# Mutating a helical minibinder against an AraC-family regulator

A phenylalanine projects from one of the target's helices, and the starting binder gathers aromatic and aliphatic side chains around it. The target is an AraC-family transcriptional regulator from Bacillota, possibly just one domain of it, and the binder is an 87-residue minibinder. All the interfaces here are generated by a model, and the effects on binding are predicted from them rather than measured.

Target sequence: MDMKDLILEIIEHIESNLGQEMNLDTIADKFGYSKFHLNRIFFENVGATIYKYIQFRRLSVAAEKLVTTGKPIVEIAYDTGYQSQQAFSIAFRQFYGYTPLQYRRIGVFIPLLKRFTAQNIIISLYENINMPFAA

Starting binder: MSEEMEKILSELYDRLYDLLREATGNDDLVDQIMGNIFIAIMKGIDLKEEFLEILKKLASDDKEYEELSEVFTKFYDLFKEFKKERQ

Backbone model:
């Protein structure tokens, strides 16, 4: 399997399972590689570890739901793969600089980094293998 | 040489992962710690002592800490050497 095809398959698996239990162990088993090897090739091509990519994507989906829905914060936490509202709130504040409630009150989803980074990574991998990752 | 290093690193990674899972009972926390170690080494950030302090806090007794620190140190030092050879 081509390296770029493998990376895209890993990304597709992650994107399809953000709300489900998912960790490096199960991903490594699914793709038939060691955890170390898979993280190394993913970091070299994406610029993040698999865990960090999952965390980043979960928080981005949660941020969108906070702004676009009236769902309880605890429900958004579980829908995006967190095991508790407390774990979600800590992670969300570390990434966005606001609590989930504060972010909801702002009312503006800022899709810049998460969506463009994921979109640019995918586009770079397909369209131009010589281009570095777009920030 | 670097193929043998990578095989040993994969084995050490898995051992450290399993020891941390056993110590914490929390897969998410293990993934976070392993990811931070990986990133620090890949970015050339010297946090070895800080990671050892974290492992000491996670261990339930001196015996568990001794095992965690031994495997971590082997992994950390070999991974730094592996990265140096690939530069």
């Amino acid at each position: 399997m081509d390296m770029k095809d493998l990376i895209l398959e890993i990304i597709e698996h992650i994107e399809s399972n953000l709300g489900q239990e998912m960790n490096l162990d199960t991903i490594a088993d699914k793709f038939g590689y060691s955890k170390f090897h898979l993280n190394r090739i993913f970091f070299e091509n994406v610029g993040a570890t698999i865990y960090k990519y999952i965390q980043f994507r979960r928080l981005s989906v949660a941020a969108e739901k906070l702004v676009t829905t009236g769902k309880p914060i605890v429900e958004i936490a579980y829908d995006t793969g967190y095991q508790s509202q407390q774990a979600f709130s800590i992670a969300f504040r570390q990434f966005y600089g606001y609590t989930p409630l504060q972010y909801r009150r702002i009312g503006v989803f800022i899709p810049l980094l998460k969506r463009f980074t994921a979109q640019n990574i995918i586009i770079s991998l397909y369209e131009n293998i010589n281009m570095p990752f777009a920030a | 040489m670097s193929e043998e290093m990578e095989k040993i690193l994969s084995e050490l990674y898995d051992r450290l992962y399993d020891l941390l899972r056993e110590a914490t009972g929390n897969d998410d926390l293990v993934d976070q710690i392993m990811g931070n170690i990986f990133i620090a080494i890949m970015k050339g950030i010297d946090l070895k002592e800080e990671f050892l302090e974290i492992l000491k806090k996670l261990a339930s007794d001196d015996k568990e800490y001794e095992e965690l620190s031994e495997v971590f140190t082997k992994f950390y030092d070999l991974f730094k050497e592996f990265k140096k050879e690939r530069q």

That phenylalanine is target Phe36, contacted by binder helices 1, 2 and 4. Nearby, target Lys35 and Arg40 pair with acidic binder residues. Each variant is built on the current lead, initially the starting design, and compared with it.

## D27L/F38N

Both positions lie in binder helix 2. Asp27 has no consistent target contact, while Phe38 nestles against target Phe36, Asn39, Arg40, Phe43 and Thr49. The pair brings a large predicted loss and is dropped.

The variant cannot be placed reliably on the target. Replacing a well-packed ring with a small polar amide is the likely cause, although D27L could contribute.

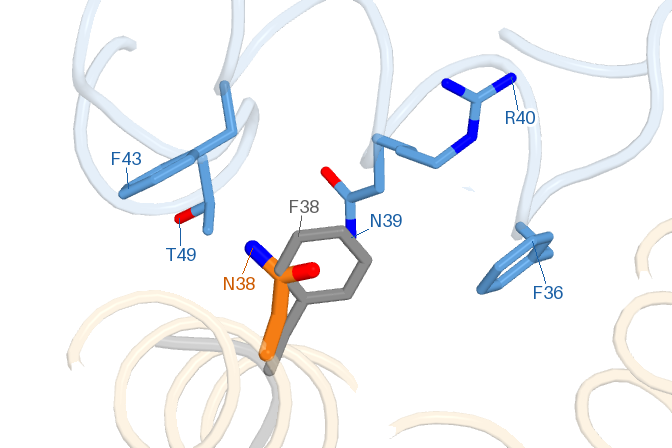
F38N with target Phe36, Asn39, Arg40, Phe43 and Thr49, showing the old side chain in gray, the new one in orange and target residues in blue. The close-ups each come from a single predicted structure, whose polar contacts are dashed; the description keeps to bonds found in a majority of the models.

## L55F/E64Q

Binder Leu55 in helix 3 and Glu64 in helix 4 make no lasting contact with the target. Predicted binding is essentially unchanged, so the current lead stays. Neither replacement engages the target either, which probably explains the indifference.

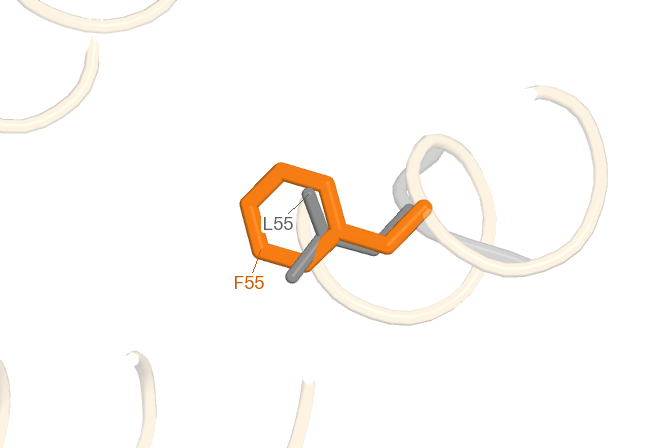
L55F, with the old binder overlaid on the new pose and no target residue near enough to draw.

## S10V/R21H

In binder helix 1, Ser10 hydrogen-bonds to target Ser34, and Arg21 forms a salt bridge with target Asp25. This variant underperforms in silico and is set aside.

Its binding mode is uncertain. Valine lacks serine's hydroxyl, and histidine is shorter than arginine and mostly neutral, so either mutation could cost a polar contact.

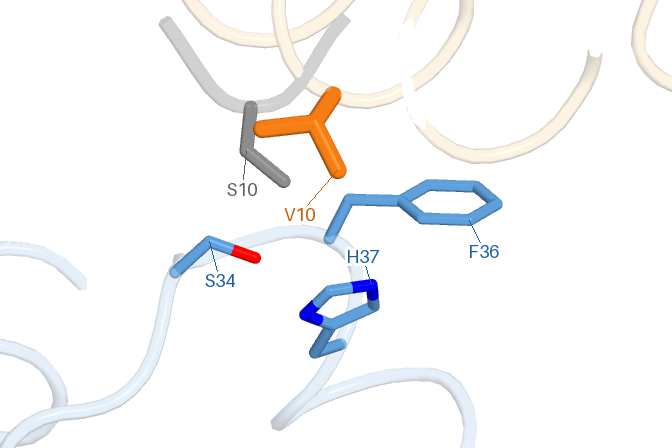
S10V beside target Ser34, Phe36 and His37.

## Q32Y/F75R

Binder Gln32 in helix 2 only grazes target Tyr51, while Phe75 in helix 4 rests against target Phe36. The combination is computed to be strongly unfavorable and is not kept.

No dependable pose emerges. Putting a charge into the aromatic cluster around Phe36 is a plausible problem, but its effect cannot be separated from that of the bulkier Tyr32.

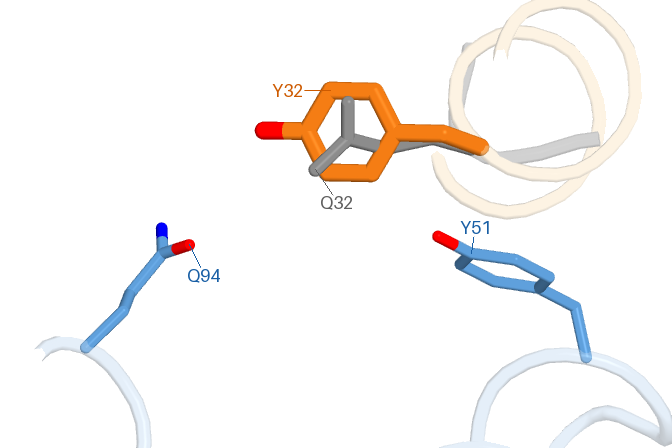
Q32Y with target Tyr51 and Gln94.

## K43D

Binder Lys43, in helix 2, lies against target Phe43. Reversing its charge is neutral in silico, and the lysine stays. The shorter aspartate hardly reaches the ring, suggesting that this packing contributes little.

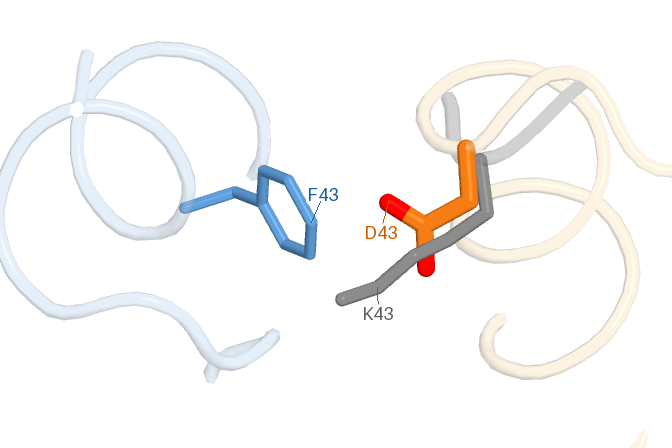
Binder mutation K43D beside target Phe43.

## E6K/L9E

In binder helix 1, Glu6 touches target Phe36, hydrogen-bonds to His37 and pairs with Arg40. Binder Leu9 also packs against Phe36. Predicted binding is much weaker, and both mutations are discarded.

The complex has no trustworthy pose, but chemistry suggests trouble at both positions. Lys6 would face the like-charged target Arg40, and Glu9 would press a carboxylate against a hydrophobic ring.

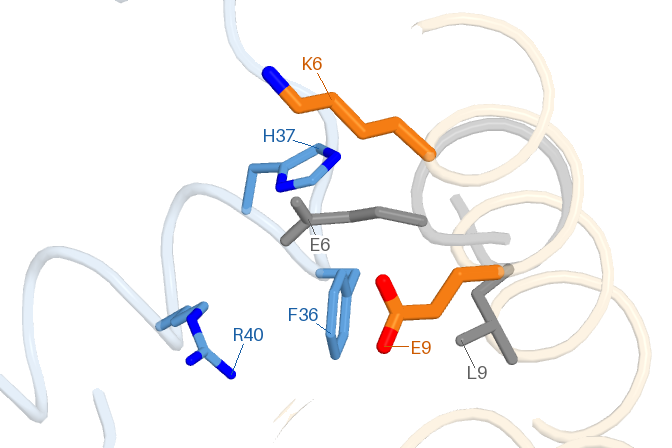
E6K/L9E with target Phe36, His37 and Arg40.

## I39E

Binder Ile39, in helix 2, rests on target Thr49. Glutamate gives a large predicted gain, and this variant becomes the current lead.

Glu39 forms a salt bridge with target Lys52 and packs against target Phe43 and Phe116. The pose also shifts: binder Tyr17 meets target Asp25, while binder Asp31 contacts target Asn23 and hydrogen-bonds to the Leu24 backbone. The new charge pair plausibly favors this seating, so the benefit may extend beyond a single contact.

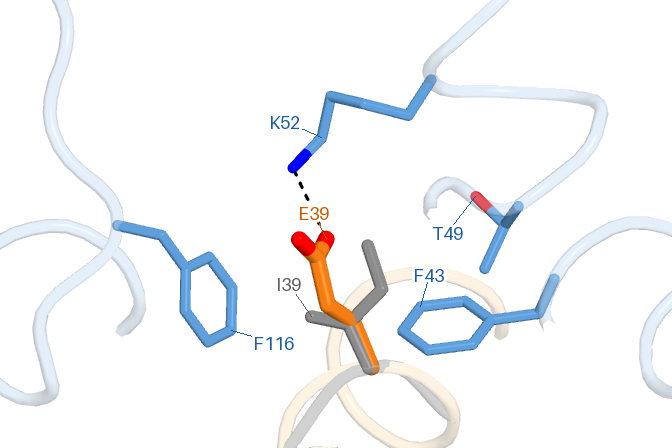
I39E with target Phe43, Thr49, Lys52 and Phe116, the old binder overlaid on the new pose.

## E39I/F51A

Binder Glu39 pairs with target Lys52 and touches Phe43 and Phe116, while binder Phe51 in helix 3 packs against target Ile121 and Leu125. The result is a large predicted loss, so the current lead keeps both residues.

Ile39 touches target Thr49 and Lys52 without a salt bridge, and Ala51 has no persistent contact. The pose moves, separating binder Asp31 from target Asn23 and binder Gln32 from target Asn128. Undoing I39E could explain much of this, leaving the cost of F51A unknown.

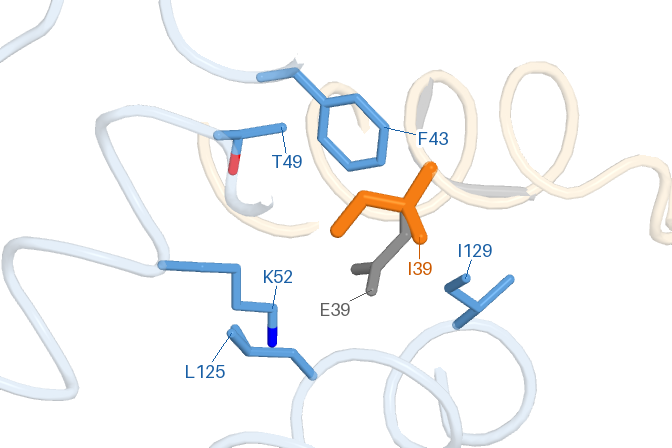
E39I with target Phe43, Thr49, Lys52, Leu125 and Ile129, the old binder overlaid on the new pose.

## D31E

Binder Asp31, in helix 2, touches target Asn23 and Tyr51 and hydrogen-bonds to the Leu24 backbone. Lengthening it leaves predicted binding about level, and it is not carried forward.

Glu31 retains the backbone bond and the Tyr51 contact, which may be why either acid serves. Elsewhere, binder Asn36 gains hydrogen bonds to target Ser124 and the Ile121 backbone, binder Ile54 meets target Ile122, and binder Tyr17 leaves target Asp25, all without clear net benefit.

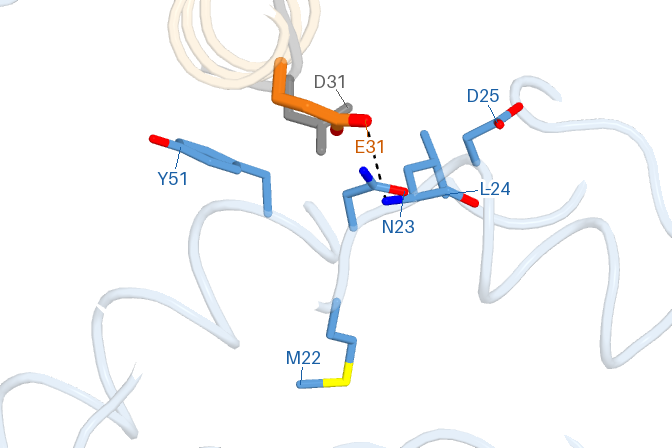
D31E with target Met22, Asn23, Leu24, Asp25 and Tyr51.

## E39Y

Here tyrosine replaces binder Glu39, the partner of target Lys52, Phe43 and Phe116. Predicted binding is weaker, so glutamate remains.

Tyr39 keeps only the Phe43 contact. Binder Asp31 also loses target Asn23 and Leu24, and binder Tyr17 loses target Lys35. With both isoleucine and tyrosine trailing glutamate, this position appears to reward negative charge over bulk.

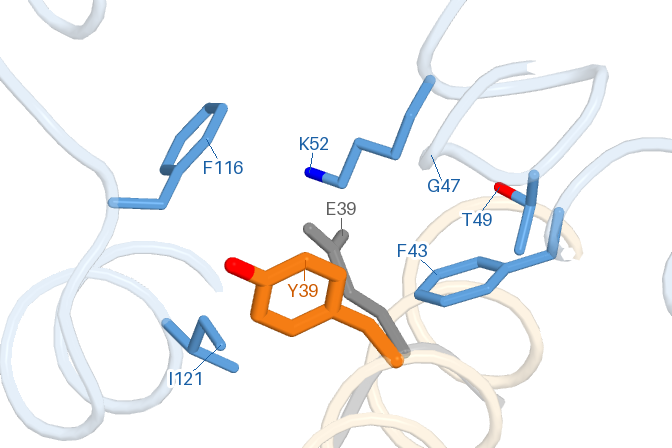
E39Y among target residues including Phe43, Thr49, Lys52 and Phe116.

## R86M

Binder Arg86, in helix 4, sits near the like-charged target Arg40 but also pairs with target Glu44. Methionine is computed to make no appreciable difference and is not adopted. It has no stable target contact, so removing a repulsion and an attraction together may simply cancel out.

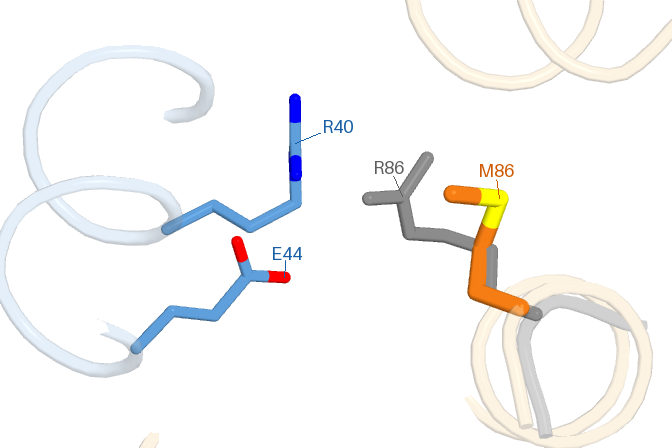
R86M with target Arg40 and Glu44.

## G35D/I45Y

Binder Gly35 in helix 2 just brushes target Thr49, and Ile45 in the following loop packs against target Phe116 and Ala118. This variant outperforms the current lead in silico and replaces it, with I39E retained.

Asp35 hydrogen-bonds to target Thr49, packs against Thr49 and Tyr51, and forms a salt bridge with Lys52. Tyr45 hydrogen-bonds to the target's Phe116 backbone and lies against Thr117, Ala118 and Ile121. Among other adjustments, binder Lys43 gains a bond to that same backbone, while binder Tyr13 loses target Leu24 and Asn39. A further acid near Lys52 and a ring that can both pack and hydrogen-bond are each reasonable explanations, but neither mutation is tested alone.

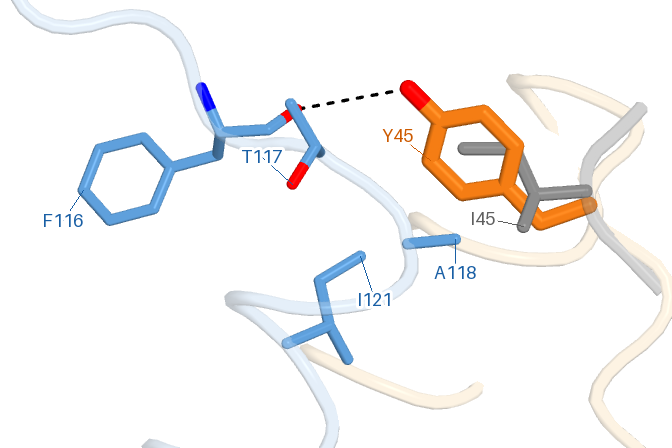
I45Y with target Phe116, Thr117, Ala118 and Ile121.

## E53D

Binder Glu53, in helix 3, makes glancing contact with target Tyr126. There is no clear predicted gain or loss, and the current lead stands. Aspartate keeps the charge and the marginal contact, so little probably changes at the interface.

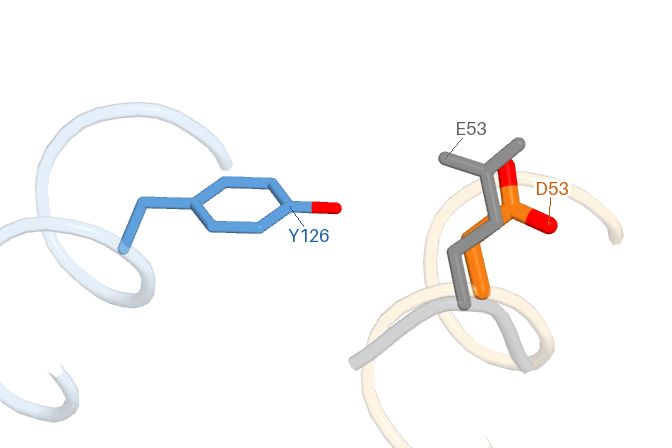
E53D beside target Tyr126.

## R21K

In the current lead, binder Arg21 in helix 1 no longer holds its original salt bridge with target Asp25. Lysine performs about equally in silico and is not retained. It also has no regular target partner, consistent with a position outside the present interface.

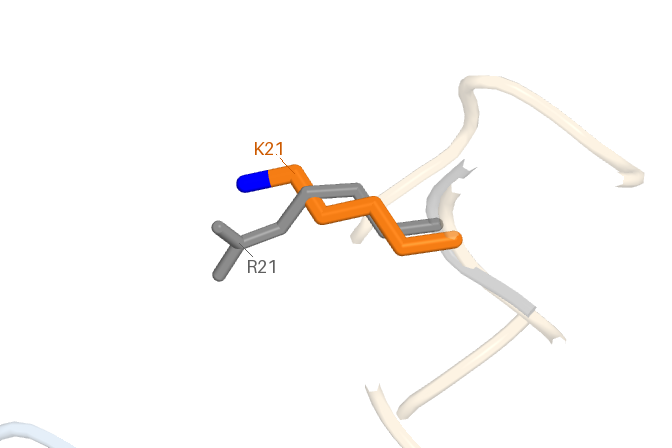
R21K, with no target residue close enough to show.

## F75Y

Binder Phe75, in helix 4, packs against target Phe36. Adding a hydroxyl is computed to be roughly neutral, so phenylalanine stays.

Tyr75 preserves the ring contact, suggesting that either aromatic suits this position. Binder Lys43 loses its bond to the target's Phe116 backbone at no evident cost.

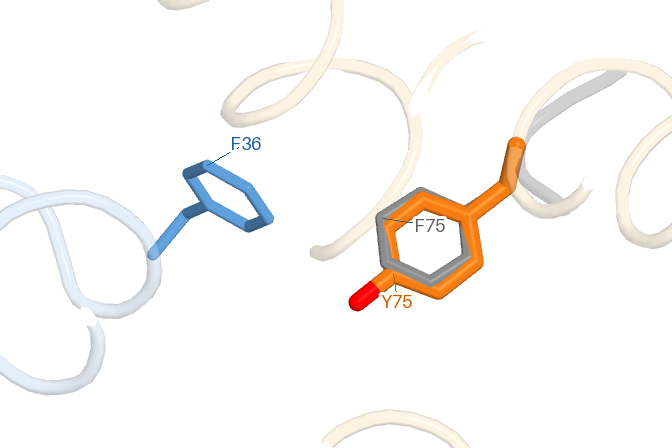
F75Y against target Phe36.

## K43T

Binder Lys43 now touches target Phe43 and hydrogen-bonds to the Phe116 backbone. With threonine, predicted binding holds steady, and the current lead is unchanged.

Thr43 still touches Phe43, but neither it nor binder Tyr45 bonds to that backbone, and binder Leu58 loses target Ile129. Those backbone bonds therefore look dispensable, a reason for caution in crediting them with the earlier predicted gain.

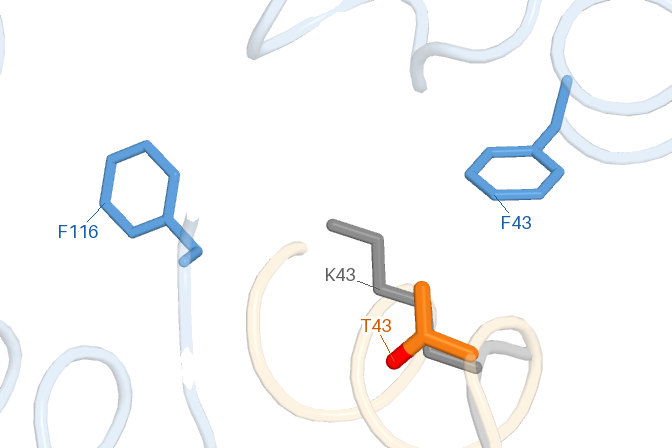
K43T with target Phe43 and Phe116.

## D31E/F75Y

In the current lead, binder Asp31 rests against target Tyr51 and binder Phe75 against target Phe36. Together the mutations amount to a tie in silico, and neither is kept.

Glu31 now packs against and hydrogen-bonds to target Asn23, while Tyr75 stays on Phe36. Both preserve the original chemical character, which likely explains why they are tolerated together as well as separately.

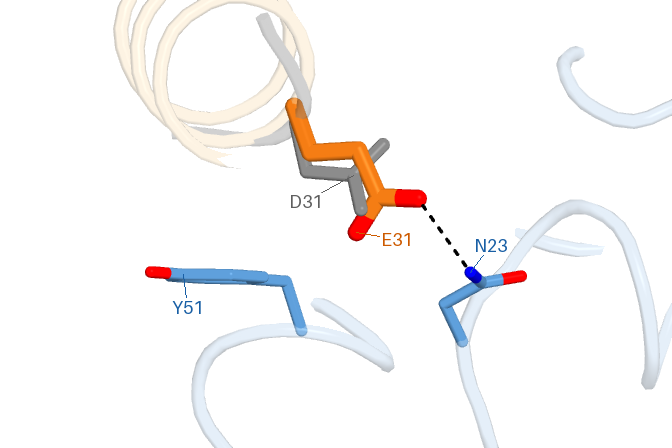
D31E with target Asn23 and Tyr51.

## What this target wants from a binder

The best design overall carries G35D/I39E/I45Y. Its predicted binding is much stronger than that of the starting design, and its interface is modelled with confidence.

Final binder: MSEEMEKILSELYDRLYDLLREATGNDDLVDQIMDNIFEAIMKGYDLKEEFLEILKKLASDDKEYEELSEVFTKFYDLFKEFKKERQ

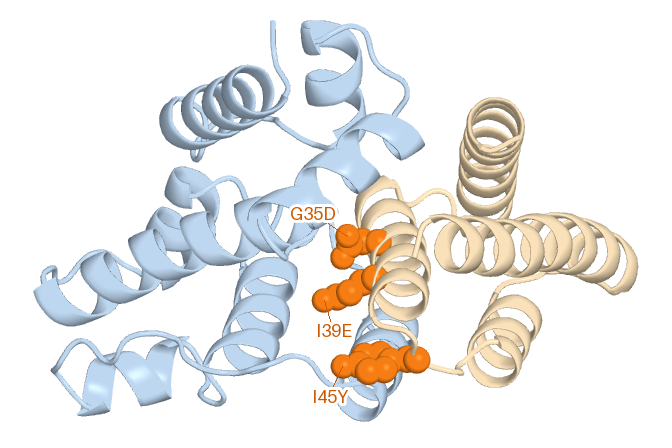
The final complex, with the target in pale blue, the binder in pale orange and the G35D/I39E/I45Y side chains as orange spheres.

The predictions favor a hydrophobic cradle around target Phe36, built from binder Leu9, Tyr13, Phe38, Phe75 and Phe79, with tyrosine also acceptable at 75. Polar partners border it: binder Glu6 for target His37 and Arg40, binder Ser10 for target Ser34, and binder Asp14 for target Lys35.

They also favor negative charge facing target Lys52. Glutamate at binder position 39 has the clearest support, while Asp35 is supported only together with Tyr45. In the final model, binder Tyr45, Leu47, Phe51, Ile54 and Leu58 cover the target's hydrophobic helix face from Ala118 to Ile129, though their individual contributions remain unresolved. Binder positions 31, 43, 53, 55, 64 and 86 tolerate the substitutions tried without predicted benefit.

The predictions argue against isoleucine or tyrosine in place of Glu39. On the less direct evidence of paired mutations, they also discourage charged or small polar residues in the Phe36 cradle, a lysine at position 6 facing target Arg40, and loss of the hydroxyl at position 10.